# Minibinder substitutions against a Solidesulfovibrio 3-hydroxyacyl-ACP dehydratase

The target, 3-hydroxyacyl-ACP dehydratase from Solidesulfovibrio: MSELNKAILAASRGDARMERDGWVCREFVFREDFPGFDGHFPNYPVLPAIIQMMAGASLTASWLGRIPEVCQVKNAKFMAPIHPNAVVHIHARAQGLETAEIRVLLGDRLAATFTLGFSLAV

The starting binder: MKKFDSLFDAMLYHSDKVDSYAKIITIEPKEGKNEFINRIYNILTEKLRVFKVRKVGDKFEEID

Predicted starting complex, target first:
Amino acid sequence: MSELNKAILAASRGDARMERDGWVCREFVFREDFPGFDGHFPNYPVLPAIIQMMAGASLTASWLGRIPEVCQVKNAKFMAPIHPNAVVHIHARAQGLETAEIRVLLGDRLAATFTLGFSLAV
Amino acid sequence: MKKFDSLFDAMLYHSDKVDSYAKIITIEPKEGKNEFINRIYNILTEKLRVFKVRKVGDKFEEID
Repeated sequence: MSELNKAILAASRGDARMERDGWVCREFVFREDFPGFDGHFPNYPVLPAIIQMMAGASLTASWLGRIPEVCQVKNAKFMAPIHPNAVVHIHARAQGLETAEIRVLLGDRLAATFTLGFSLAV
Repeated sequence: MKKFDSLFDAMLYHSDKVDSYAKIITIEPKEGKNEFINRIYNILTEKLRVFKVRKVGDKFEEID
């Protein structure tokens, strides 16, 4: 597991929880010292889109048993900035055998949505 | 030759590091999931970054 993936999982708060209609949810808080910000300065550090996708992929381990190799990204839109210390809820649901829907929530606001496709190679 | 451990690592290398939300991103598999066309579109700057990688063993190599 990469160092960045380890840092992402360390930003999680509590275990992934099953919700209605096949959704899994997990809370994340990315502190100012999270390496994915990479010392961003000048104004507001903003959580990179790729980190949000990696965090979403980590939730699919809830039903896949491990973090899968992502081989496809569809319809990924990032619509709101996420700053350090914000409480972020990430929701994931299997869409097909090798795909998942991911939603990134910042309070009531949908900050990002995307679909991940996986390679379930042996 | 640039090699990456994952498609996301390749995306991080090619991503604009500065204050970047308002993006549309795709990774499109080709050639039976051996090649990948990667697109990062910044909605605010209207800049499109496109790059291709090929899977070689457990790594991904940038091509072209």

All structures and binding outcomes here were predicted computationally, and none was measured in an assay.

## The loop and strand 2

The first mutant, K17P+Y21F+T26S, looked like a wash for predicted binding. In the binder's helix 1, K17 had rested against target D38, whereas the proline lay against target H40. In the following loop, F21 covered target A80 and P81 as the tyrosine had, and position 26 in strand 2 only grazed target V73 with either side chain. Little had changed beyond that exchange of partners, and the starting design remained the incumbent.

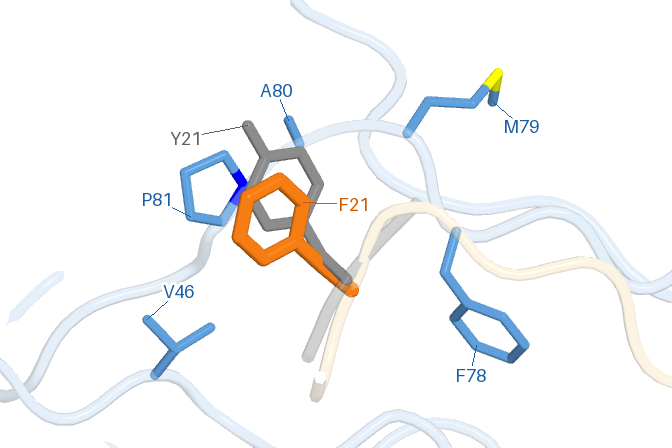
Y21F beside target V46, F78, M79, A80 and P81, with the old side chain in gray, the new one in orange and target residues in blue, as in all the close-ups. Each close-up shows one of several predicted models, with close polar atoms joined by dashes; only those that persist from model to model count as bonds in the text.

I27L pushed predicted binding sharply downward. In strand 2, binder I27 had packed against target Q72 and V73 while hydrogen bonding to V73, backbone to backbone. The mutant could not be placed reliably on the target. Leucine is as large and about as hydrophobic as isoleucine, so shape was the likely issue: isoleucine branches at the beta carbon, which favors an extended strand and keeps bulk near the backbone.

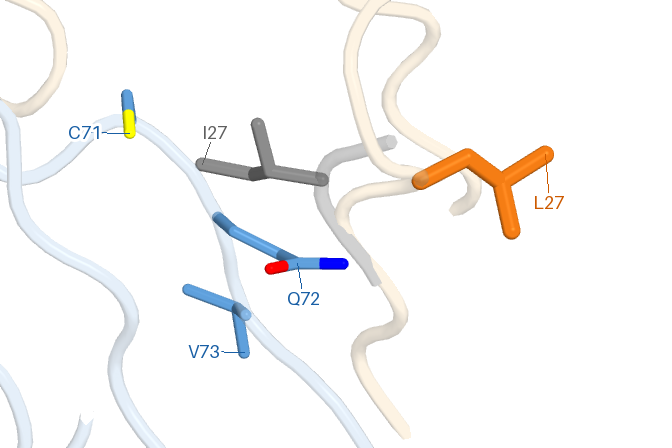
I27L laid onto the earlier design's pose, near target C71, Q72 and V73.

For Y21F alone, the predicted verdict was an equivalent binder. The binder's loop again presented an aromatic ring to target A80 and P81. The tyrosine hydroxyl therefore seemed dispensable, as might be expected where a flat ring rests on small nonpolar residues. The incumbent kept Y21.

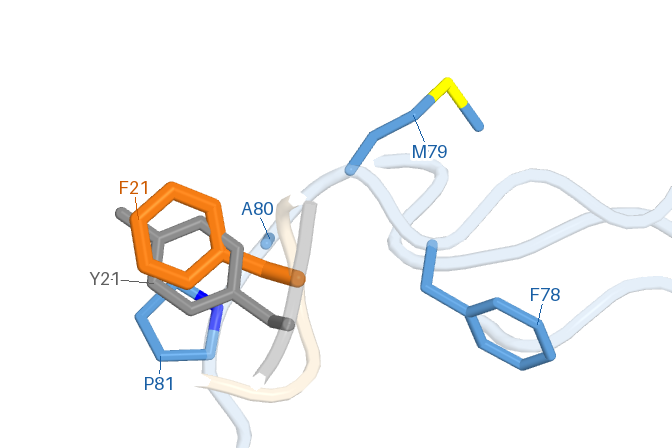
Y21F next to target F78, M79, A80 and P81.

## Helix 1

F8S was likely, relative to the incumbent, to be severely detrimental to binding. Binder F8 had reached from helix 1 into a hydrophobic patch formed by target I50, M53, M54, V70 and V73, bridging helical residues and the strand at V73. With serine, no dependable complex emerged. A short, polar side chain presumably could neither fill that space nor replace the burial of an aromatic ring.

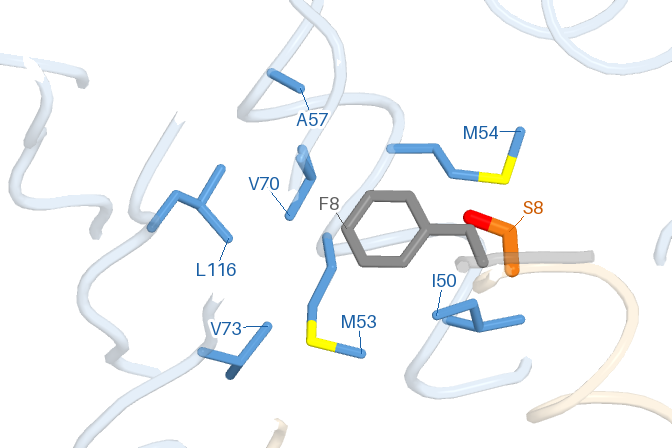
F8S among target I50, M53, M54, V70 and V73.

According to the structural model, F8G also greatly decreased binding, and the binder's position on the target was again uncertain. Glycine offers the patch no side chain and tends to destabilize helices. Since serine had fared badly too, the simplest inference was that both mutants suffered from losing the large nonpolar ring.

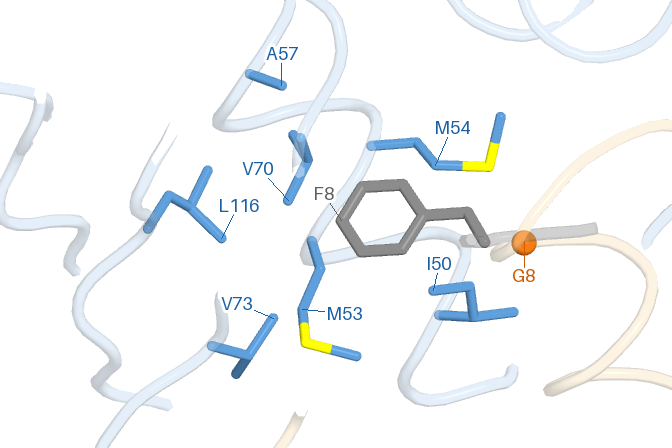
F8G with target I50, M53, M54, V70 and V73 around it.

M11L, checked in silico, appeared to make little difference to binding. Leucine took over the packing of binder M11 against target I50, although binder F8 slipped out of contact with target V73. Both side chains are hydrophobic and comfortable in a helix, and either seemed adequate at this edge of the patch. The incumbent retained methionine.

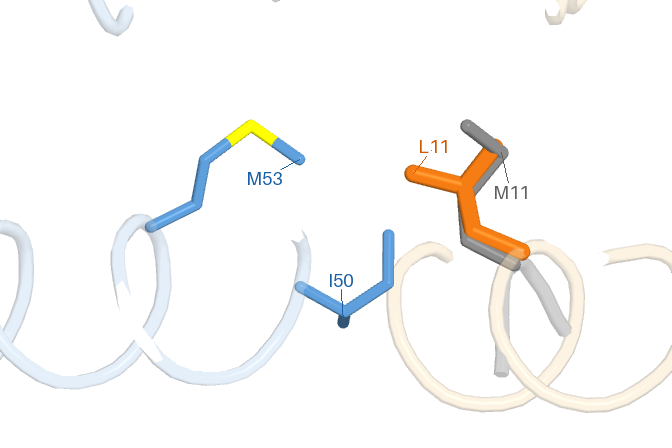
M11L beside target I50 and M53.

## Strand 2 and neighboring positions

P29I drove expected binding steeply down. Binder P29 had lain against target Q72, just beyond I27 in strand 2, and the isoleucine mutant had no convincing binding pose. That modest contact hardly explained so large a loss. Proline restricts the backbone, and it may have held this end of the strand in a suitable shape.

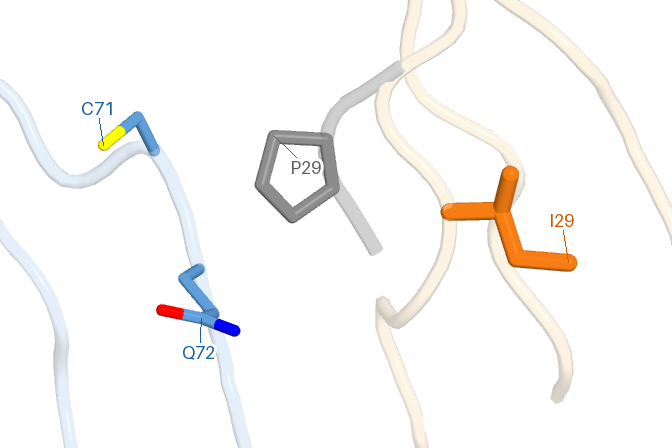
P29I superimposed on the earlier design's pose, with target C71 and Q72.

The modelled verdict on I27K was a badly impaired binder. Where binder I27 had packed on target Q72 and V73 and paired with the V73 backbone, there was no trustworthy arrangement left to inspect. A flexible, charged lysine is a poor partner for valine. However, uncharged leucine had also failed here, so the loss of isoleucine's shape was the likelier common cause.

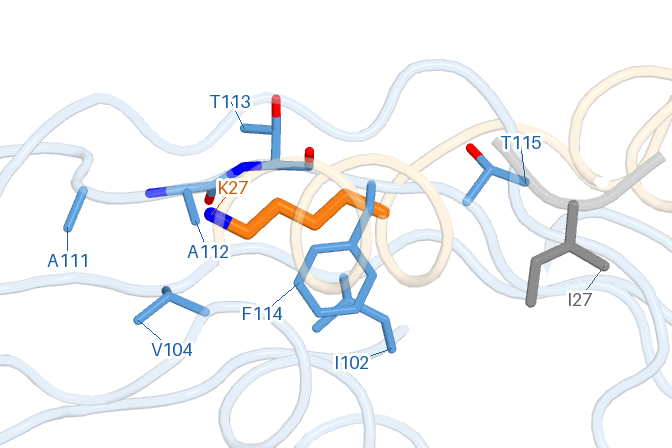
I27K laid onto the earlier design's pose, with target I102, V104 and A111 through T115 drawn.

F8H+L12Q+I25V was predicted to be far less favorable for binding than the incumbent. Binder F8 had filled the hydrophobic patch, L12 had leaned on target I50, and I25 had packed against target M53 and F78 while hydrogen bonding to the backbone of A76. The mutant could not be docked with any certainty. It made the helix face more polar and shortened a nonpolar strand residue at the same time. The earlier F8 mutants made the histidine a suspect, but the individual effects could not be separated.

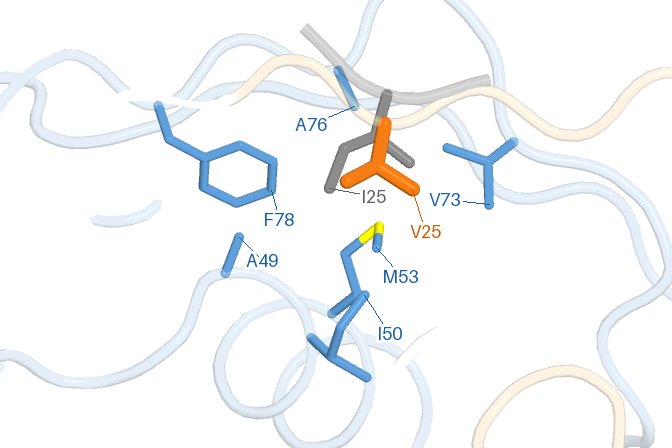
I25V from the triple mutant, laid onto the earlier design's pose near target I50, M53, V73, A76 and F78.

In the model, K23V increased binding to the target. Binder K23, at the start of strand 2, had engaged target F78 through a hydrogen bond between their backbones. Valine preserved that bond and also packed against F78, while binder D19 gained a backbone hydrogen bond to target A49. A beta-branched, nonpolar residue plausibly suited both the strand and its aromatic neighbor better than lysine did. This mutant became the incumbent.

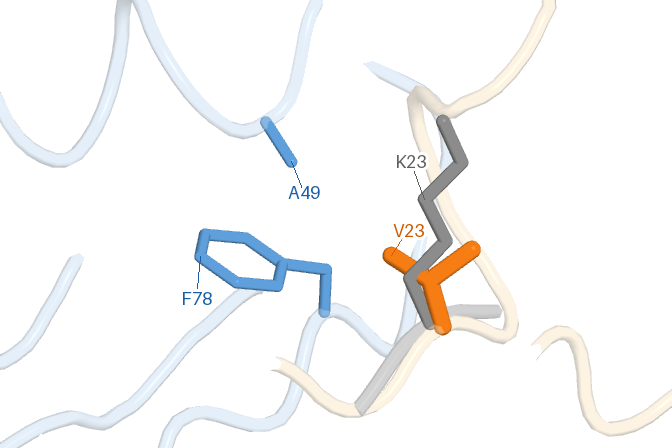
K23V near target A49 and F78.

T26S, checked in silico on the new incumbent, looked like a binding upgrade. Serine, like threonine, made only glancing contact with target V73, and binder K17 lost its packing against target D38. These contacts did not explain the gain. The same substitution had been part of the neutral first mutant, so its benefit may have depended on the surrounding sequence. The incumbent now carried K23V+T26S.

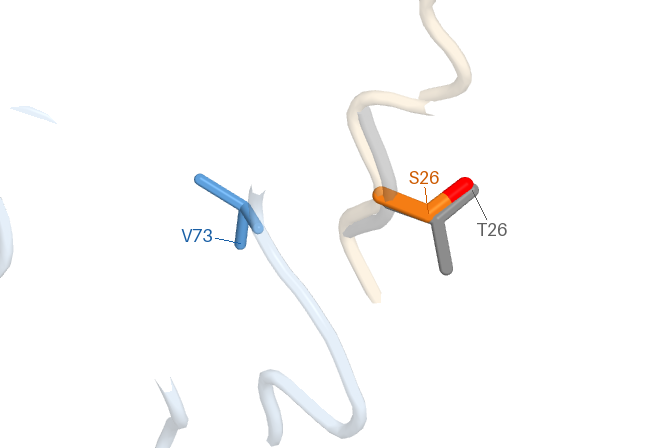
T26S beside target V73.

K17Q+A22V+I25V sent predicted binding a long way downward. In the incumbent, binder K17 had packed against target H40 and formed a backbone hydrogen bond with it, whereas glutamine merely brushed target G39, H40 and F41. In the loop, V22 lacked the backbone hydrogen bond that A22 had made with target F78. Binder V25 still packed against target M53 and F78 but no longer bonded to A76, and the bond from binder D19 to target A49 disappeared as well. The backbone pairing thus seemed to have loosened along much of its length. I25V had now appeared in two poorly performing mutants, though never alone, so its responsibility remained unproven.

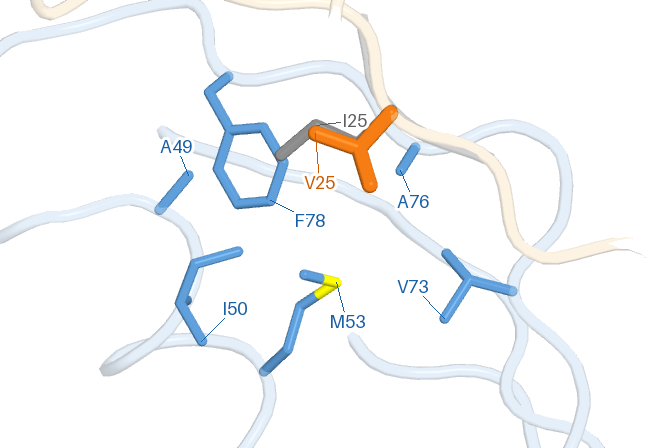
I25V from K17Q+A22V+I25V, among target I50, M53, V73, A76 and F78.

## Around target C71 and H40

For L7M, the computed verdict was an impaired binder. Binder L7 in helix 1 had packed against target C71, but methionine only skimmed V70 and C71. Binder F8 lost its contact with target V73, and binder K33 lost both its packing on target C71 and its salt bridge to target E98. A new contact between binder F60 and target E69 apparently did not compensate. Leucine's compact, branched end probably fitted here better than a more flexible chain.

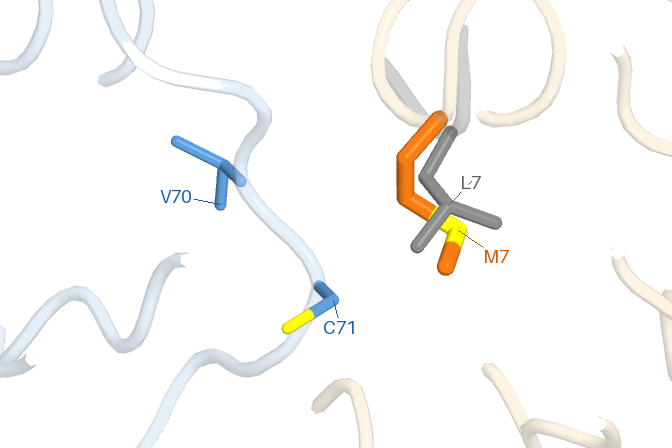
L7M next to target V70 and C71.

K17R was likely, compared with the incumbent, to be neutral for binding. Arginine kept the binder's backbone hydrogen bond to target H40 and the positive charge, but gave up lysine's packing against that histidine. The packing therefore seemed to contribute little, and K17 stayed.

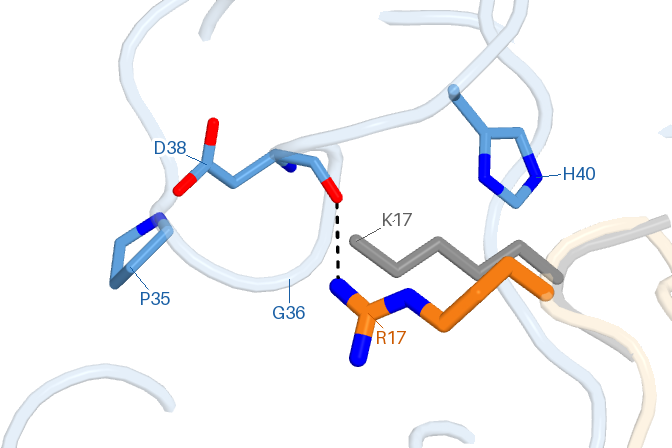
K17R with target P35, G36, D38 and H40.

According to the structural model, I27M decreased binding, though less drastically than leucine or lysine had. Binder M27 kept the backbone hydrogen bond to target V73 and extended its packing beyond Q72 and V73 to V70 and C71. Meanwhile, binder K33 lost its contact with target C71 and its salt bridge to target E98. Touching more of the target did not mean fitting it better. None of the replacements at position 27 was beta-branched, which supported the inference that isoleucine's geometry mattered.

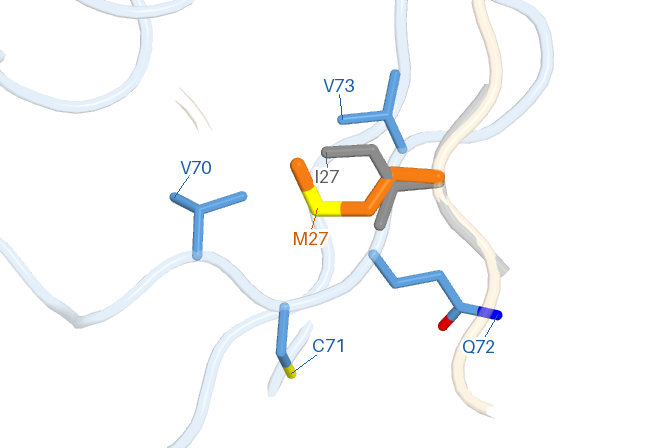
I27M alongside target V70, C71, Q72 and V73.

F36I looked like a major binding downgrade in silico. Binder F36, in strand 3, had packed against target C71, and the isoleucine mutant yielded no reliable pose. A broad aromatic face suits a cysteine sulfur, and the smaller side chain may not have reached it. The ring might also have supported the binder's own fold, although the contacts could not establish that.

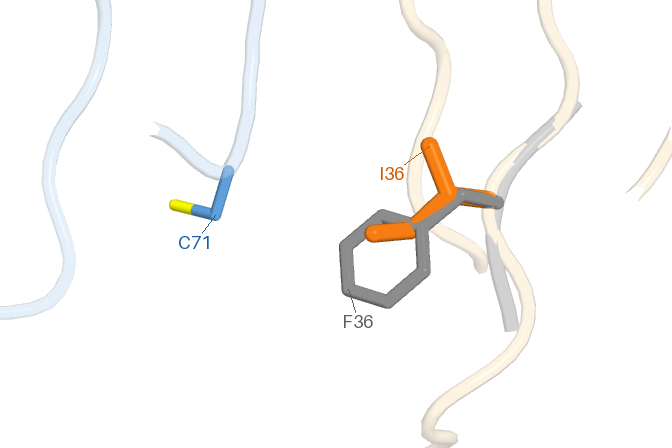
F36I overlaid on the earlier design's pose, beside target C71.

## Around target I50, K77 and M79

L12K+A22M+I24E pushed predicted binding upward. In helix 1, binder K12 kept the contact that leucine had made with target I50 and also reached target L4, presumably using the nonpolar stretch of its side chain. In the loop, M22 packed against target M79, while the backbone bond from A22 to target F78 was lost. In strand 2, I24 had scarcely reached target A76 and K77, whereas E24 packed against K77. Their opposite charges may have helped, although no salt bridge was seen.

Binder Y21 also gained contact with target V46, as binder S20 lost it. The D19 bond to target A49 and the K33 salt bridge to target E98 both vanished. Since the mutant improved without these bonds or the one at position 22, their loss was probably not enough to explain the earlier declines. No substitution could be credited individually, and all three passed into the incumbent.

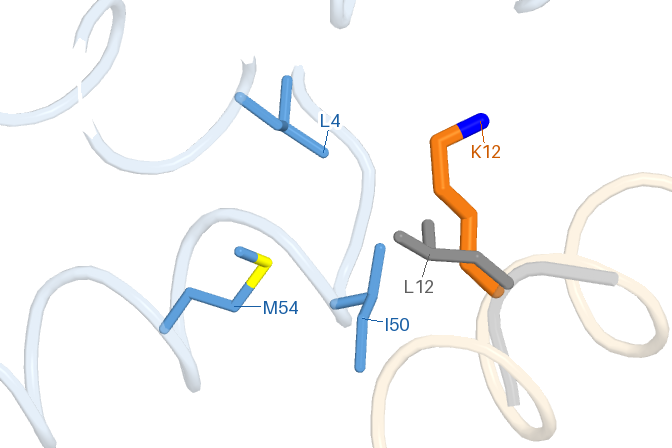
L12K among target L4, I50 and M54.

## What the target wants from a binder

The best design overall carried L12K+A22M+K23V+I24E+T26S. It was predicted to bind far better than the starting design, with a confidently modelled interface.

Its sequence: MKKFDSLFDAMKYHSDKVDSYMVEISIEPKEGKNEFINRIYNILTEKLRVFKVRKVGDKFEEID

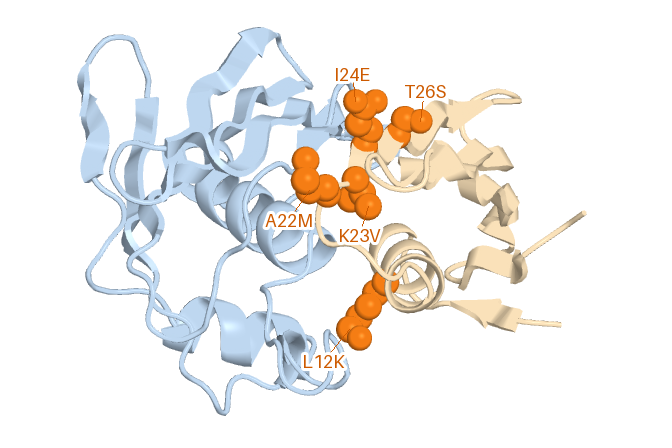
The whole final complex, with the target in pale blue, the binder in pale orange and the side chains that differ from the start as orange spheres.

The predictions favored a large hydrophobic anchor alongside a paired strand. Binder F8 supplied the anchor against target I50, M53, M54, V70 and V73, with methionine or leucine acceptable at position 11. Binder V23, I25 and I27, all nonpolar and beta-branched, formed backbone hydrogen bonds with target F78, A76 and V73, respectively. Around target C71 and Q72, the models preferred binder L7, P29 and F36 to the alternatives tried.

The periphery appeared more forgiving. Binder position 21 accepted tyrosine or phenylalanine over target A80 and P81, and position 17 accepted lysine or arginine. Binder K12, M22 and E24 were favored as a set, while S26 helped for reasons that stayed unclear. Binder I43 against target K77 and the salt bridge from binder K55 to target E69 were present in the final model but never tested by substitution.

The predictions argued against shrinking binder F8 or F36, replacing P29, or assuming that a similar hydrophobic residue could stand in for L7 or I27. Shortening I25 also warranted caution, though the evidence came only from combined substitutions.